The target was a GIY-YIG domain-containing protein from Bacilli.

Target sequence: MENKIHYLYVVECKDHSLYTGYTTNLERRIKQHNSGKGAKYTRARRPVILRYYEEYPNASSALKAEYAFKQKTRAQKIQYIQQYYPMRSFLETKGNF

Starting minibinder sequence: GPSIVVKAYQNIVKKILKKAIKDDDKKSYEKYAKEADKEADELEKKYKDDEEFKKNGKEYSQHDIDDLLEILENGDKDDIEAYLEVLQ

Structure prediction before any mutation:
């Protein structure tokens, strides 16, 4: 009964491109990408940095959201993310996290 | 909307998900993951010179295979069934 959290997530790759994915474990998935055990796309563009995620109660809702998010252009994705994090710019290359 | 290339990758994913639901055997899932990778590689070769594929399709199509592999390795049967429903 305890709900497993399902994630839509977005990473920024070394070339600043955005990759959208699905997982139930953000830390493990980011580690997989950066160790070369992730997608072909991210393998070639390591390291990747987690920039955004959304939590969902089940795989169906997370995957539907992921599919919809993947249809957005890069500009639309950035605008969408910034609406939820207005004081943070993931295009910023300076400072500590 | 989905291009012919995107639909081809989704068909690979649907086929594999259906096999995984039927077998309910973790050892078979590893076989299906390898099968999906092989079929995806063949599609990549087939469409390597397609202009739409070169622009956007390669990146987008690889996401579907990546999600499949994540769910086969780390998901339960409910997750597999949910993914199949989303693609239909």
């Amino acid at each position: 009964m305890e709900n497993k959290i399902h994630y839509l997530y977005v990473v920024e790759c070394k070339d600043h491109s955005l990759y959208t994915g699905y997982t139930t474990n953000l830390e493990r998935r980011i580690k997989q990408h950066n160790s070369g055990k992730g997608a072909k796309y991210t393998r070639a563009r390591r390291p990747v940095i987690l920039r955004y995620y959304e939590e969902y109660p089940n795989a169906s809702s997370a995957l539907k959201a992921e599919y919809a998010f993947k249809q957005k252009t890069r500009a639309q994705k950035i605008q969408y993310i910034q609406q939820y994090y207005p004081m943070r710019s993931f295009l910023e290359t300076k400072g500590n996290f | 909307g989905p291009s012919i290339v995107v639909k081809a990758y989704q068909n690979i994913v649907k086929k594999i998900l259906k096999k995984a639901i039927k077998d309910d055997d973790k050892k078979s899932y590893e076989k299906y993951a390898k099968e999906a990778d092989k079929e995806a590689d063949e599609l990549e070769k087939k469409y390597k010179d397609d202009e739409e594929f070169k622009k956007n399709g390669k990146e987008y199509s690889q996401h579907d295979i990546d999600d499949l592999l994540e769910i086969l390795e780390n998901g339960d049967k409910d997750d597999i069934e949910a993914y199949l429903e989303v693609l239909q």

All structures and substitution effects were computed predictions, not measurements.

The first variant changed binder aspartate 67 to isoleucine and glutamate 70 to alanine, and it underperformed the starting design in silico. Ile67 replaced a like-charge approach to target Glu66 with packing against Gly21 and Tyr22. Ala70, however, lost the hydrogen bond to target Thr23 and the salt bridge to Arg29, which may have outweighed that relief.

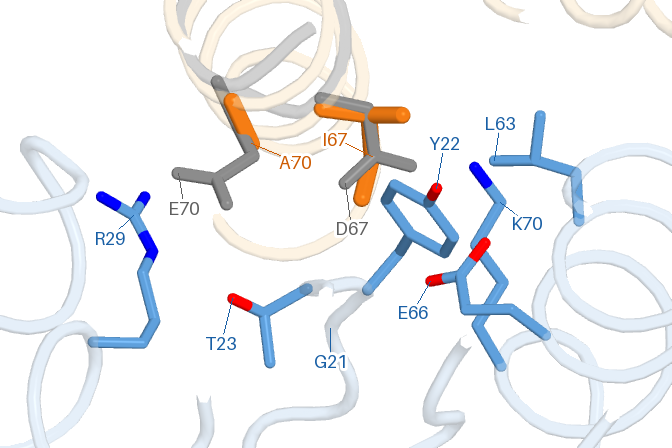
Aspartate 67 to isoleucine and glutamate 70 to alanine near target Tyr22, Arg29 and Glu66, with old side chains gray, new ones orange and target residues blue. Each close-up shows one of several predicted models, with close polar atoms joined by dashes; the text counts only contacts that most of the models share.

Changing glutamate 70 to lysine scored far below the starting design, which remained the current lead. The Thr23 hydrogen bond disappeared and a positive charge now lay against target Arg29, probably turning attraction into repulsion.

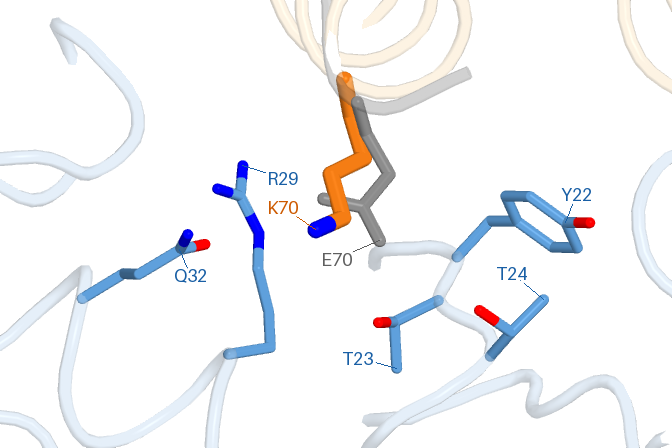
Glutamate 70 to lysine beside target Thr23 and Arg29.

With tyrosine 60 to lysine and glutamate 70 to lysine together, predicted affinity fell sharply. Binder Tyr60 had rested against target Lys70, but the variant could not be placed reliably, leaving its new contacts unknown.

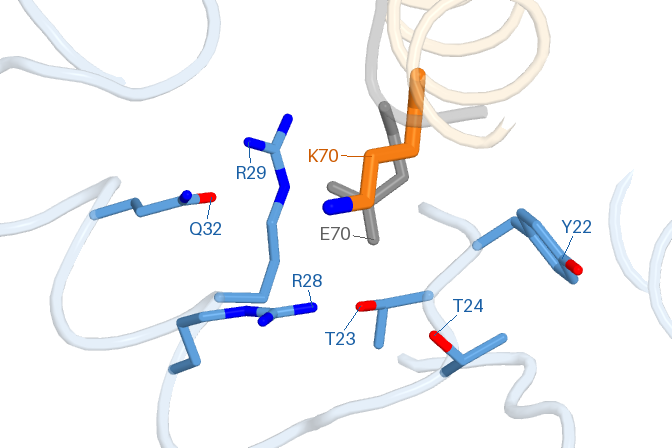
Glutamate 70 to lysine near target Thr23, Arg28 and Arg29.

A variant combining aspartate 41 to glutamate with glutamate 70 to methionine was far inferior by the score. Glu41 did not retain the salt bridge to target Lys40, and the binder shifted, with Met70 lying against target Arg29, His33, Gly38 and Ala39. This packing apparently could not replace the lost polar interactions.

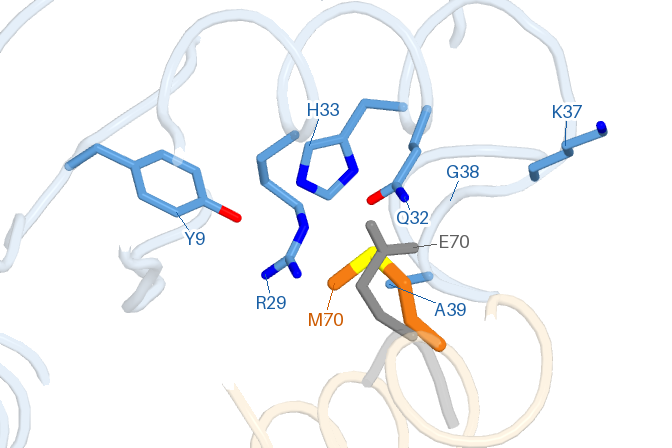
Glutamate 70 to methionine near target Arg29 and His33, with the old binder overlaid on the new pose.

Substituting glutamate 59 to valine left predicted affinity essentially unchanged. Both side chains leaned on target Tyr41, suggesting that this contact did not need a charge.

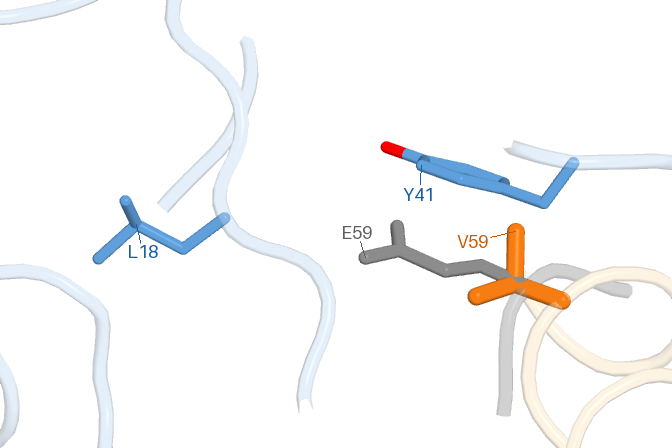
Glutamate 59 to valine beside target Leu18 and Tyr41.

The valine 86 to glutamine variant scored below the current lead. Valine had packed against target Leu63 and Lys64; glutamine kept the former contact and hydrogen-bonded to the Lys64 backbone, while binder Gln62 left target Lys40. The new bond may not have repaid the cost of removing water from an amide.

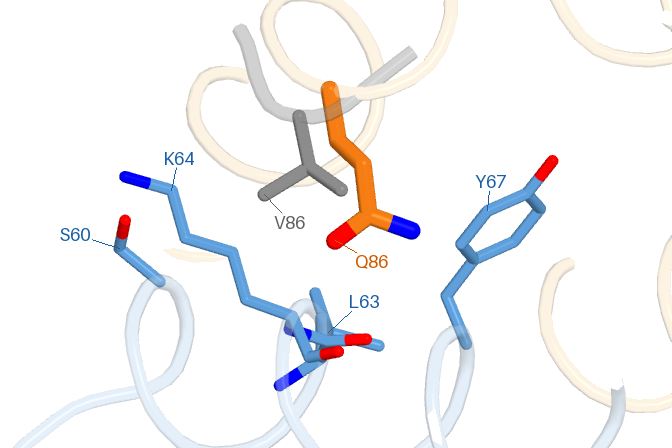
Valine 86 to glutamine near target Leu63 and Lys64.

Changing valine 86 to leucine scored about level with the current lead and was not retained. Leucine covered the same target residues, Leu63 and Lys64, consistent with a site that accepted either aliphatic side chain.

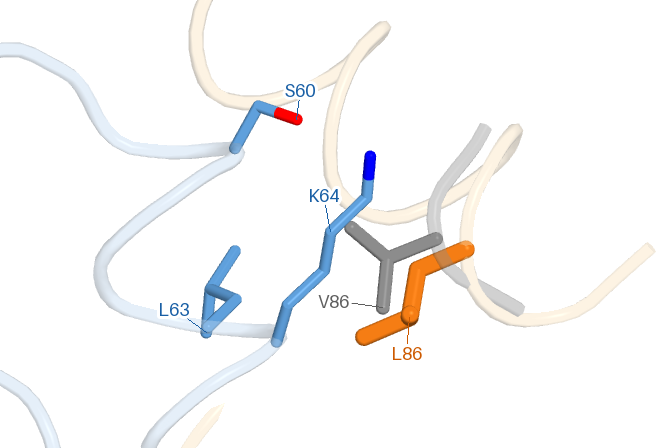
Valine 86 to leucine near target Leu63 and Lys64.

Histidine 63 to glutamine, paired with isoleucine 71 to tyrosine, greatly underperformed in silico. His63 had contacted target Tyr19 and Lys70, and Ile71 had sat against target Tyr22 and Leu63. No dependable binding arrangement emerged, so contacts could not show which substitution was responsible.

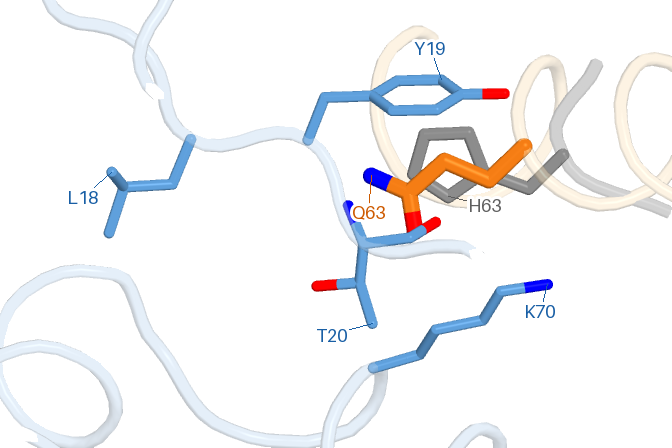
Histidine 63 to glutamine near target Tyr19 and Lys70.

Aspartate 66 to glutamine with glutamate 70 to tyrosine produced a large fall in predicted affinity. Gln66 still touched target Ala39 but lost its hydrogen bond to Tyr19. Tyr70 packed against target Tyr22, Thr23 and Arg29 and hydrogen-bonded to Thr23 and Thr24. Neither neutral replacement could keep its salt bridge to Arg29, a plausible source of the loss.

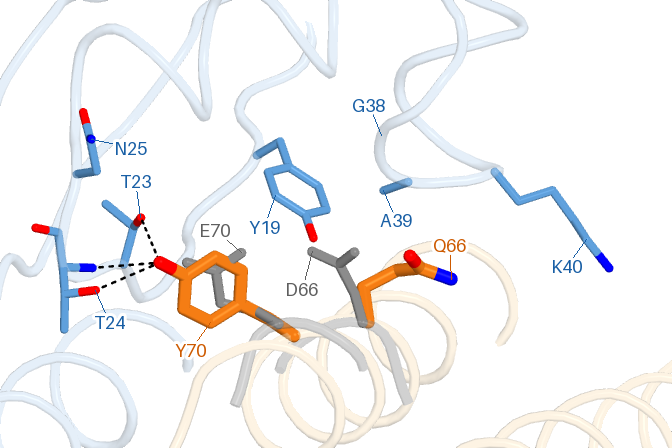
Aspartate 66 to glutamine and glutamate 70 to tyrosine near target Tyr19, Thr23, Thr24 and Ala39.

A variant carrying glutamate 59 to arginine and aspartate 79 to serine roughly matched the current lead and was set aside. Arg59 preserved packing against target Tyr41. Ser79 exchanged a salt bridge to target Lys4 and contact with Ala59 for a hydrogen bond to Tyr22. Binder Asp76 also lost its pairing with Lys4, suggesting that these bridges were replaceable.

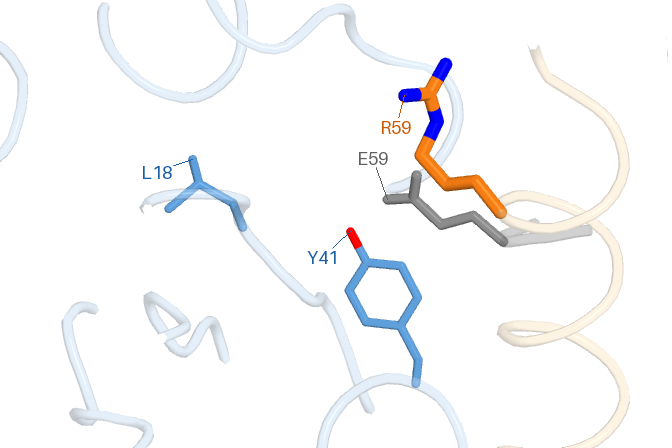
Glutamate 59 to arginine beside target Leu18 and Tyr41.

Isoleucine 71 to arginine scored far below the current lead. The model gave no trustworthy placement, but a long, charged side chain was probably ill suited to the nonpolar patch that isoleucine had occupied on target Tyr22 and Leu63.

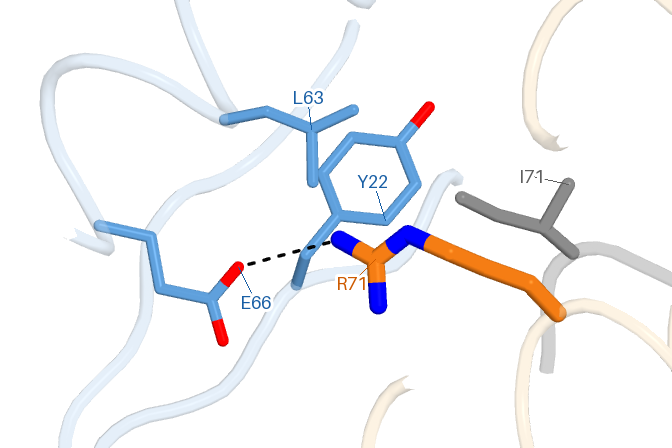
Isoleucine 71 to arginine near target Tyr22, Leu63 and Glu66.

Combining glutamate 59 to phenylalanine with asparagine 74 to aspartate proved inferior by the score. Phe59 stayed against target Tyr41, and Asp74 formed a salt bridge with target Arg28, which asparagine had only grazed. These seemingly favorable contacts did not explain the decline.

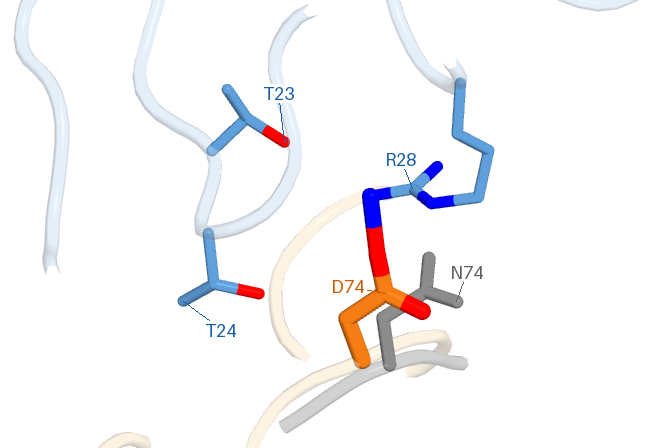
Asparagine 74 to aspartate beside target Arg28.

When histidine 63 to isoleucine accompanied tyrosine 83 to valine, predicted affinity fell steeply. Binder residue 63 left target Tyr19 and Lys70 for Leu63, which residue 83 continued to touch. Binder Glu59 and Gln62 also parted from target Tyr41 and Lys40, respectively, suggesting a wider disturbance that could not be assigned to either substitution.

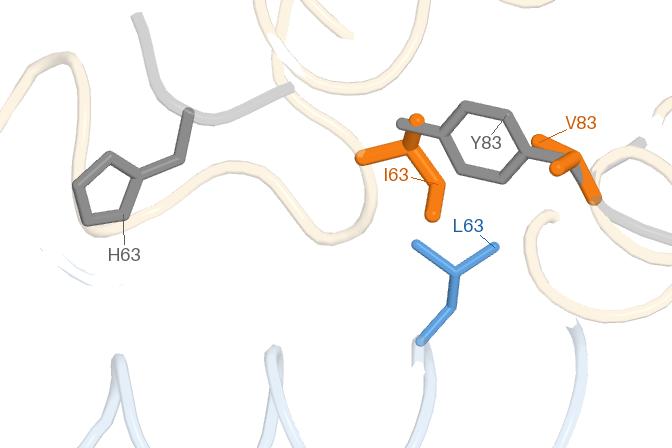
Histidine 63 to isoleucine and tyrosine 83 to valine near target Leu63, with the old binder overlaid on the new pose.

The alanine 82 to leucine variant underperformed by a wide margin in silico. Leucine met target Ala59 and Ser60, as alanine had, but binder Ile71 lost contact with target Leu63. The added bulk may have propped the helices apart.

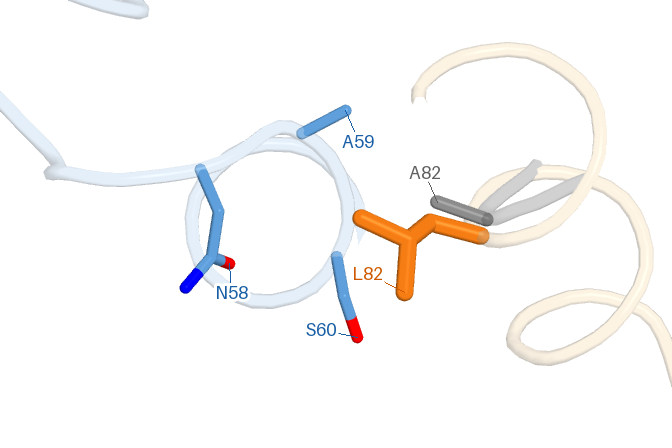
Alanine 82 to leucine against target Ala59 and Ser60.

Glutamate 59 to methionine outperformed the starting design in silico and became the current lead. Like glutamate, methionine packed against target Tyr41. Its flexible, sulfur-containing chain may have fitted the ring particularly well, although contacts alone did not distinguish it from valine, arginine or phenylalanine.

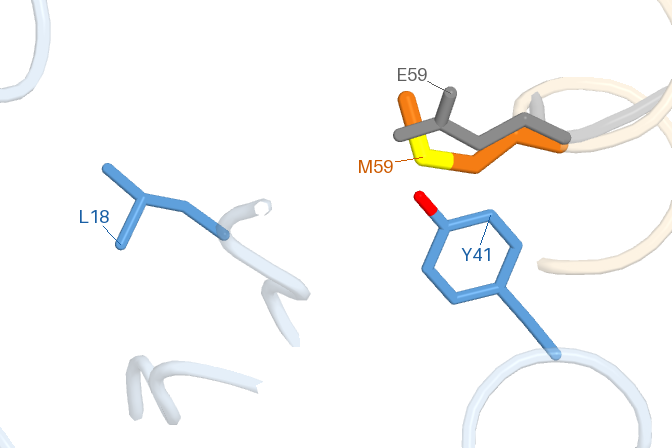
Glutamate 59 to methionine beside target Leu18 and Tyr41.

On the Met59 background, glutamate 70 to lysine was far inferior by the score. Here Glu70 had formed salt bridges to both target Arg28 and Arg29 while hydrogen-bonding to Thr23. Lysine forfeited these bonds and brought like charge near the arginines, again pointing to repulsion.

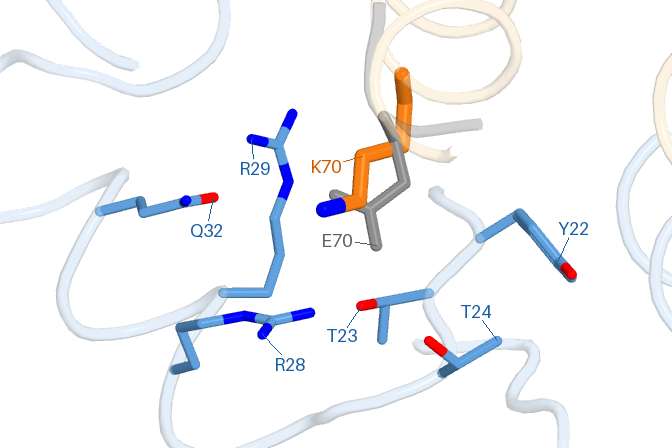
Glutamate 70 to lysine facing target Thr23, Arg28 and Arg29.

Aspartate 67 to leucine scored far below the current lead. Leucine removed the like-charge approach to target Glu66 and packed against Tyr22 and Leu63. However, binder Glu70 lost contact with target Tyr22, and binder Tyr83 lost its Leu63 packing and hydrogen bond to target Tyr67. As with isoleucine here, new packing seemed to come at the expense of neighbors.

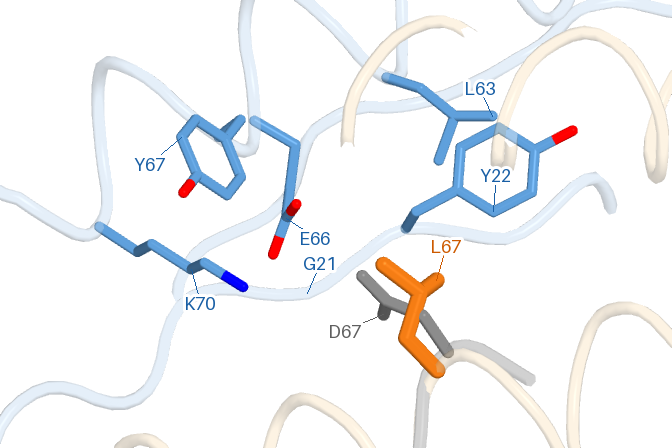
Aspartate 67 to leucine near target Tyr22, Leu63 and Glu66.

With histidine 63 to glutamine and aspartate 64 to leucine, predicted affinity rose above that of the current lead, and both substitutions were kept. Gln63 retained contact with target Tyr19 and Lys70 and added packing and a backbone hydrogen bond at Thr20. Leu64 gave up aspartate's hydrogen bond and packing with target Tyr67 and only brushed Lys70, while binder Tyr60 settled against target Lys70 and Gln71. The backbone bond may have helped, but neither substitution was tested alone. This result also suggested that Tyr71 was the liability in the earlier Gln63 variant.

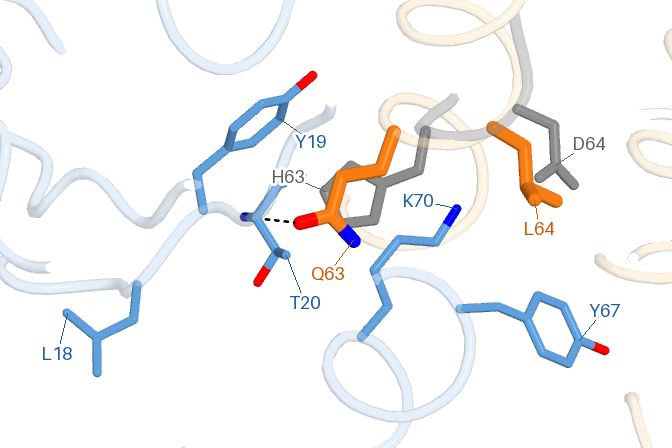
Histidine 63 to glutamine and aspartate 64 to leucine near target Tyr19, Thr20, Tyr67 and Lys70.

The best design overall carried glutamate 59 to methionine, histidine 63 to glutamine and aspartate 64 to leucine. It scored far above the starting design, with a confidently predicted interface.

Final sequence: GPSIVVKAYQNIVKKILKKAIKDDDKKSYEKYAKEADKEADELEKKYKDDEEFKKNGKMYSQQLIDDLLEILENGDKDDIEAYLEVLQ

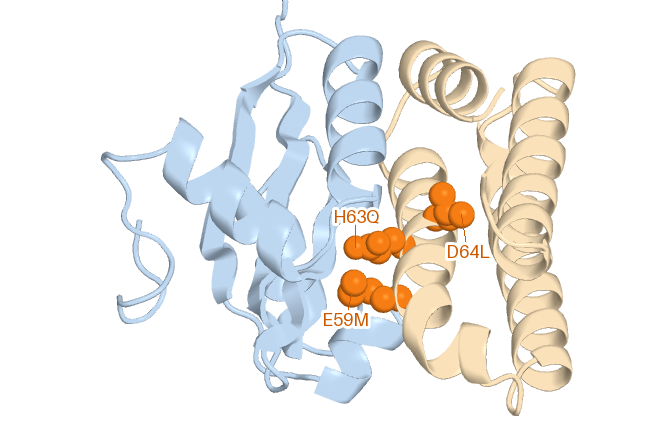
The final complex, with the target pale blue, the binder pale orange and the substituted side chains as orange spheres.

Overall, the predictions favored a binder whose third helix presented acidic Asp66 and Glu70 to target Arg29, with hydrogen bonds to target Tyr19 and Thr23. They also favored Met59 against target Tyr41, and Gln63, accompanied by Leu64, reaching the target Thr20 backbone. Around target Leu63, the preferred designs kept hydrophobic Ile71, Tyr83 and valine or leucine at 86, with a small Ala82 facing target Ala59 and Ser60. The binder changes most clearly disfavored were positive charge at 70 or 71, bulk at 82 and a branched hydrophobic replacement for Asp67, which in the final model bonded to target Lys70 and the Tyr22 backbone despite lying near Glu66. Glutamine at 86 carried a smaller predicted penalty, and every variant that replaced Glu70 underperformed.